# Side-chain replacements in a nanobody against a pentatricopeptide repeat protein

The nanobody covers a surface of helices and loops on a pentatricopeptide repeat-containing protein from Pentapetalae, where aliphatic and aromatic side chains lie among polar ones. Every structure and outcome here is computed, and none is measured.

Target sequence, possibly a single domain: MKTIFEEIEIAKRQYGKLNTIVMNAVLEACVHCGDIDSALRIFDQMSKPESCGVDGVTYGTLLKGLGEARRIDEAFQLLESIEQGIAVGSPKLSAPLICGLLNALIEAGDLRRANGLLARYGFVLHEGGSPSILLYNLLMKGYISTGFPQTALTVHEEILRQGLNPDRLTYNTLIFACVKTEKLDAAMLFF

Starting nanobody: QVQLVESGGGLVQAGGSLRLSCAASGSIFGLNHVGWYRQAPGKQRELVAVISRDGSTYYADSVEGRSTISSDNAKNTVYLQLSSLKPEDTAVYYCNALLIRLGPDPIIGQYWGQGTQVTVSS

Numbering runs sequentially along each chain, not by an antibody scheme. Replacements are always in the binder, and each design is built on and compared with the running best, initially the starting nanobody.

## Y58I and L102I

Problem: What happens with Y58I in CDR2 and L102I in CDR3?

Solution: Predicted affinity is lower. Binder position 58 still meets target F123, but I102 trades target L118 and Y143 for L111 and L139. Backbone hydrogen bonds to target Y143 also disappear, so earlier branching may unsettle the loop.

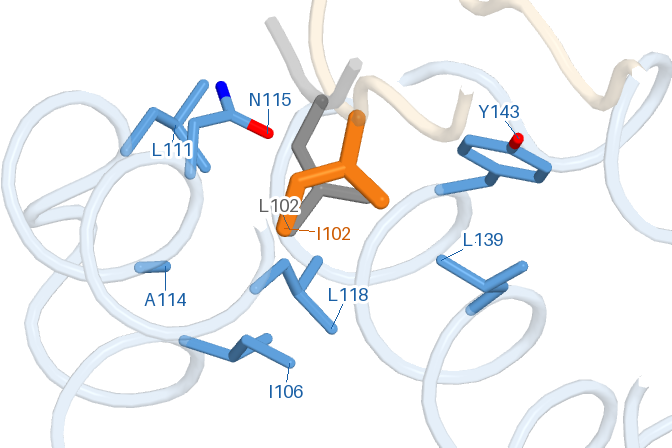
L102I near target I106, L111, L118 and Y143, with the old side chain gray, the new one orange and target residues blue. Here and below, any dashes link polar atoms that lie close in one sampled model; a bond that most other predictions lack is treated as absent in the text.

## Y58V and R101T

Problem: How does Y58V fare alongside R101T in CDR3?

Solution: The pair gives lower predicted affinity. Binder V58 still touches target F123, and T101 keeps the backbone hydrogen bond to target Y143. These unchanged contacts leave the drop unexplained.

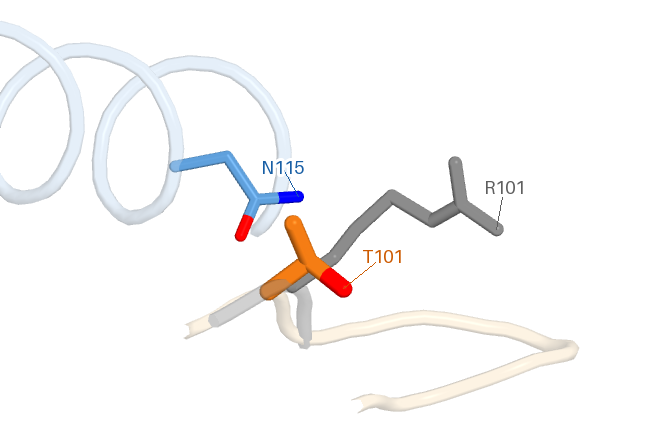
R101T beside target N115.

## S56T and Q110M

Problem: What follows from S56T in CDR2 and Q110M in CDR3?

Solution: Predicted affinity is higher, and this becomes the running best. Binder T56 brushes target E83 and R120, where serine had no stable partner. M110 gives up glutamine's hydrogen bonds to target H126 and R161 but stays against H126. Extra nonpolar surface may help, though neither replacement is isolated.

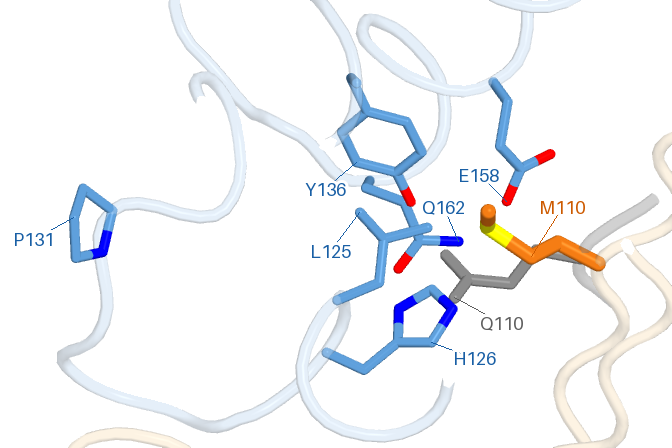
Q110M near target H126, P131 and Q162.

## P104L and M110Y

Problem: What do P104L and M110Y do in CDR3?

Solution: The design has lower predicted affinity. Binder position 104 still only grazes target F148. Y110 adds hydrogen bonds to the backbone of target G129 and S130, but binder H33 loses one to target L118. Local gains need not improve the whole interface.

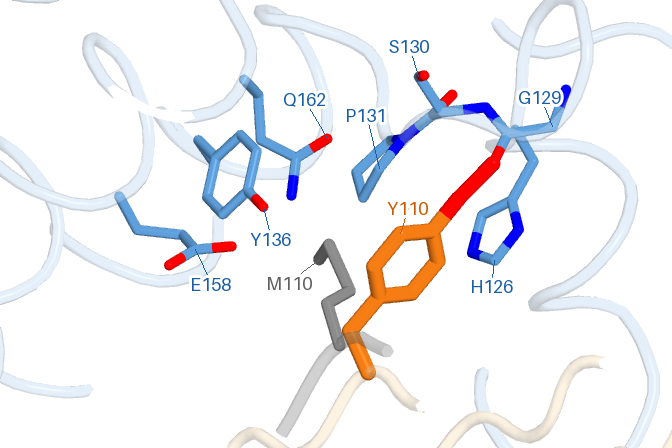
M110Y near target H126, G129, S130 and P131.

## N96H and L102Y

Problem: How does CDR3 respond to N96H and L102Y?

Solution: Predicted affinity is much lower. Binder position 96 has no stable partner before or after. Y102 forms hydrogen bonds with target G142 and T146 but leaves L118, while binder I100 loses target L139. The ring may be too bulky for this hydrophobic patch.

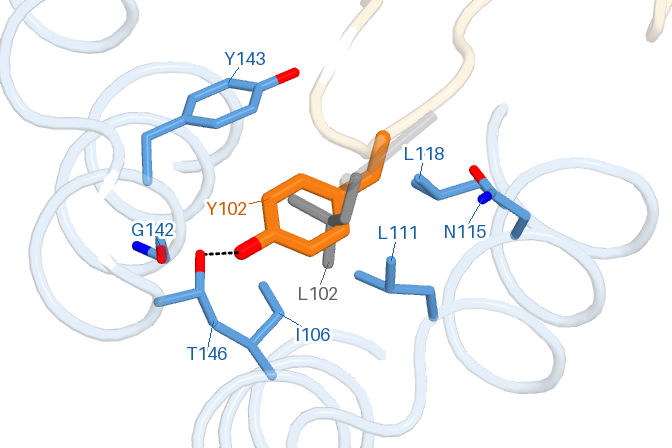
L102Y among target I106, L118, G142 and T146.

## S52R, T56V and G103R

Problem: What comes of S52R and T56V in CDR2, with G103R in CDR3?

Solution: Together they give lower predicted affinity. Binder R52 forms a salt bridge with target E83 but approaches the like-charged R120. V56 lacks threonine's hydroxyl, and R103 leans on target L111. Repulsion may contribute, as may the loss of binder H33's hydrogen bonds to target L118 and A119.

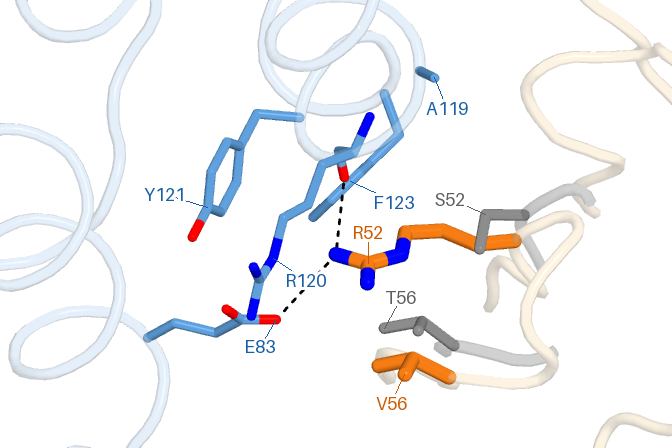
S52R and T56V near target E83, R120 and F123.

## N96T and I100L

Problem: What is the effect of N96T and I100L in CDR3?

Solution: Much lower predicted affinity results. Binder T96, like asparagine, finds no lasting partner, while L100 keeps target L118 and L139 and adds L135. The contacts do not explain so large a fall.

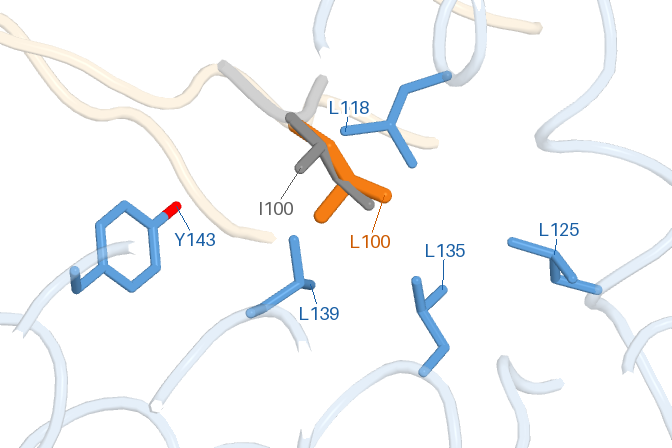
I100L among target L118, L135 and L139.

## S52D and L98G

Problem: How does S52D in CDR2 combine with L98G in CDR3?

Solution: Predicted affinity is far lower, and the binding pose is too uncertain to read contacts from. Binder S52 had only skimmed target A119, while L98 lay against target G122 and H126. Glycine removes that side chain and may loosen the loop, but aspartate could also be responsible.

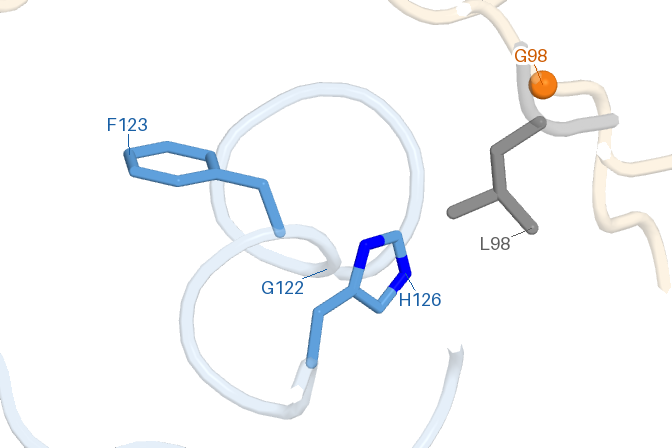
L98G near target G122, F123 and H126.

## R101S and P104T

Problem: Where do R101S and P104T in CDR3 lead?

Solution: They lead to lower predicted affinity. Binder S101 makes a backbone hydrogen bond to target Y143, which arginine only grazed, and position 104 remains marginal at target F148. The contacts offer no clear cause.

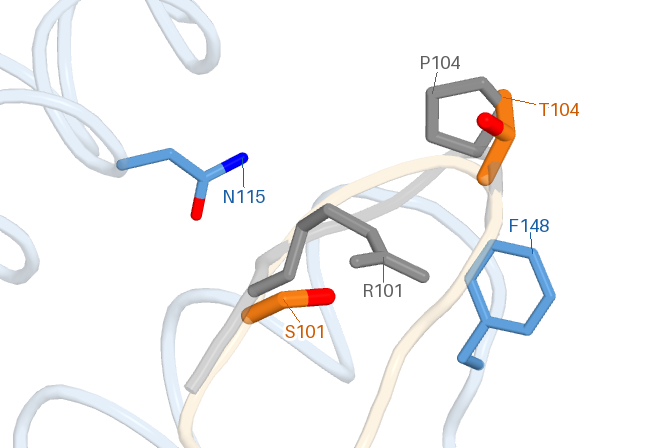
R101S and P104T near target N115 and F148.

## R101D and P106I

Problem: What changes with R101D and P106I in CDR3?

Solution: Predicted affinity ends up much lower. Binder D101 gains a hydrogen bond to target N115, and I106 exchanges target F148 for V155. Binder I107 loses its backbone hydrogen bond to target Y143, suggesting a shifted loop.

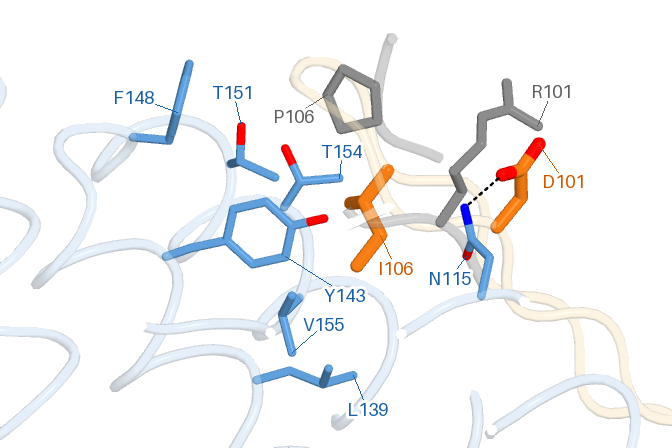
P106I and R101D near target N115, Y143, F148 and V155.

## D54T, Y58N and I100V

Problem: What about D54T and Y58N in CDR2, plus I100V in CDR3?

Solution: Predicted affinity is about the same, so the running best stands. Binder position 54 still brushes target R120, N58 keeps target F123 but loses L93, and V100 retains target L118 and L139. Hydrogen bonds gained by binder N32 and T56 may offset those lost by H33.

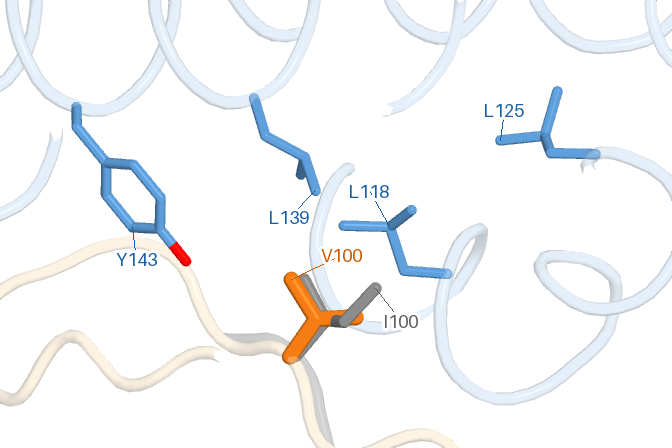
I100V near target L118 and L139.

## L98I and I107R

Problem: How do L98I and I107R affect CDR3?

Solution: With higher predicted affinity, this is the new running best. Binder I98 keeps target H126 but leaves G122. R107 retains the hydrogen bond to target Y143, a backbone contact that needs no particular side chain. The gain may come from new hydrogen bonds to the target backbone: binder Y37 and N96 to G129, and S52 to R120.

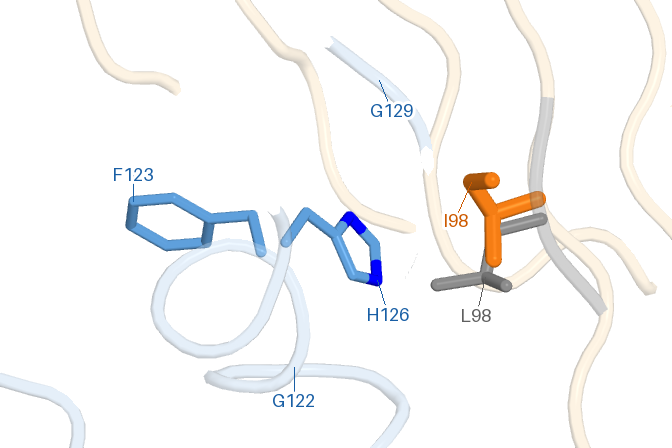
L98I near target G122, H126 and G129.

## R53I, T56N and P106Y

Problem: What results from R53I and T56N in CDR2, with P106Y in CDR3?

Solution: Predicted affinity is far lower. Binder I53 loses a light contact with target A119, N56 no longer brushes target E83, and Y106 swaps target F148 for T151. Binder Y37 and S52 lose their recently gained hydrogen bonds, and D54 its salt bridge to target R120, plausibly adding to the cost.

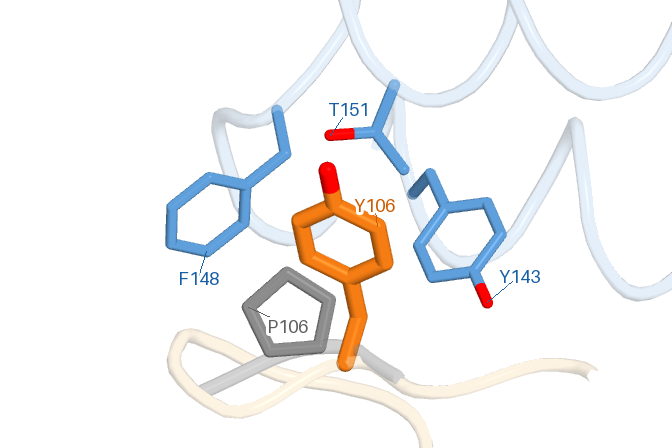
P106Y near target Y143, F148 and T151.

## S52M and R53Y

Problem: How does CDR2 take S52M and R53Y?

Solution: The outcome is lower predicted affinity. Binder M52 rests against target R120 and F123 but lacks serine's hydrogen bond to the R120 backbone, and Y53 drifts from target A119. Binder N96 and W112 also lose target G129. Added bulk apparently fails to compensate.

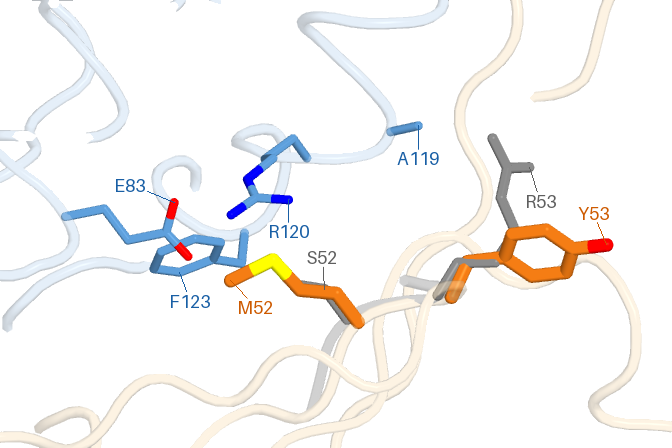
S52M and R53Y near target A119, R120 and F123.

## H33N, D54T and P106L

Problem: What do H33N in CDR1, D54T in CDR2 and P106L in CDR3 bring?

Solution: Predicted affinity is higher, and all three enter the running best. Binder N33 trades histidine's hydrogen bonds to the target backbone for one to H126. T54 lies against target R120 without the salt bridge, and L106 contacts target Y143 and T151 instead of Y143 and F148. Binder R53 gains a backbone-to-backbone hydrogen bond with target A119, so CDR2 may sit more closely.

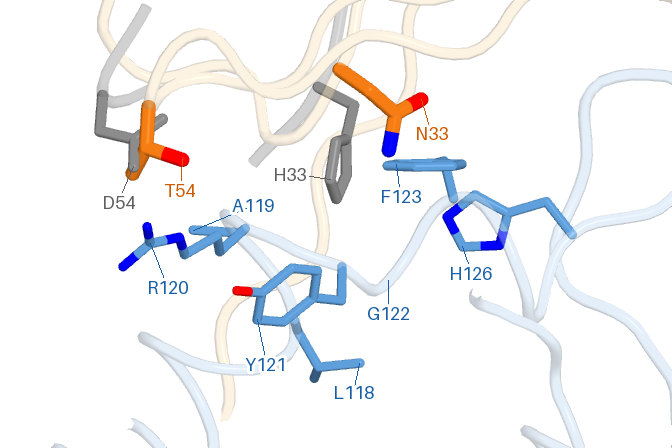
H33N and D54T near target A119, R120, F123 and H126.

## T54S and I108P

Problem: What follows T54S in CDR2 and I108P in CDR3?

Solution: The pair has much lower predicted affinity. Binder S54 still meets target R120, and P108 keeps target Y136 while adding Y143. However, binder N33, S52 and R53 lose their hydrogen bonds to the target. Proline's rigid backbone or the missing methyl at 54 may shift the fit.

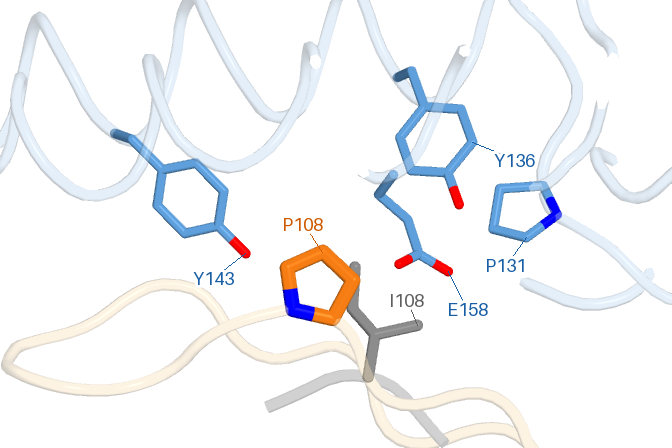
I108P near target Y136 and Y143.

## What this target wants from a binder

The best design carries H33N, D54T, S56T, L98I, P106L, I107R and Q110M. Its modelled interface is confident, and its predicted affinity is much higher than at the start.

Final nanobody: QVQLVESGGGLVQAGGSLRLSCAASGSIFGLNNVGWYRQAPGKQRELVAVISRTGTTYYADSVEGRSTISSDNAKNTVYLQLSSLKPEDTAVYYCNAILIRLGPDLRIGMYWGQGTQVTVSS

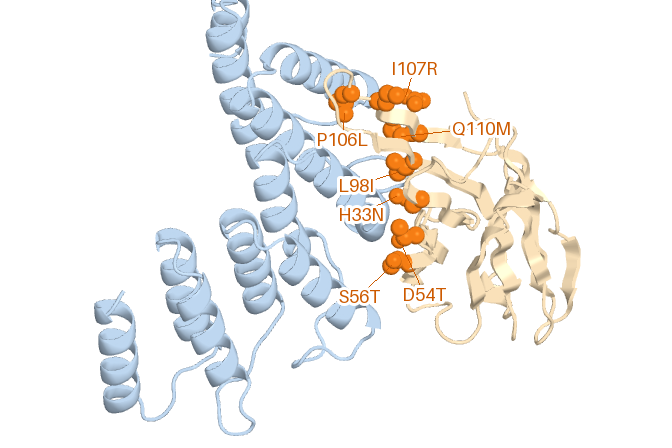
The final complex, with the target pale blue, the binder pale orange and changed side chains as orange spheres.

Because replacements come in groups, individual preferences are inferences. The predictions favor aliphatic side chains along binder CDR3: isoleucine at 98 against target H126, leucine at 102 among target I106, L111, L118 and L139, leucine at 106 against target Y143 and T151, isoleucine at 108 against target Y136, and methionine at 110 beside target P131.

They also favor compact polar side chains at binder 33, 52, 54 and 56, facing target E83, R120 and H126, and hydrogen bonds from binder Y37 and N96 to the target G129 backbone.

They weigh against designs with glycine at binder 98, proline at 108, tyrosine at 102, 106 or 110, bulk or charge at 52, or replacements of N96 or R101. Extra contacts at one position are no guarantee of higher predicted affinity.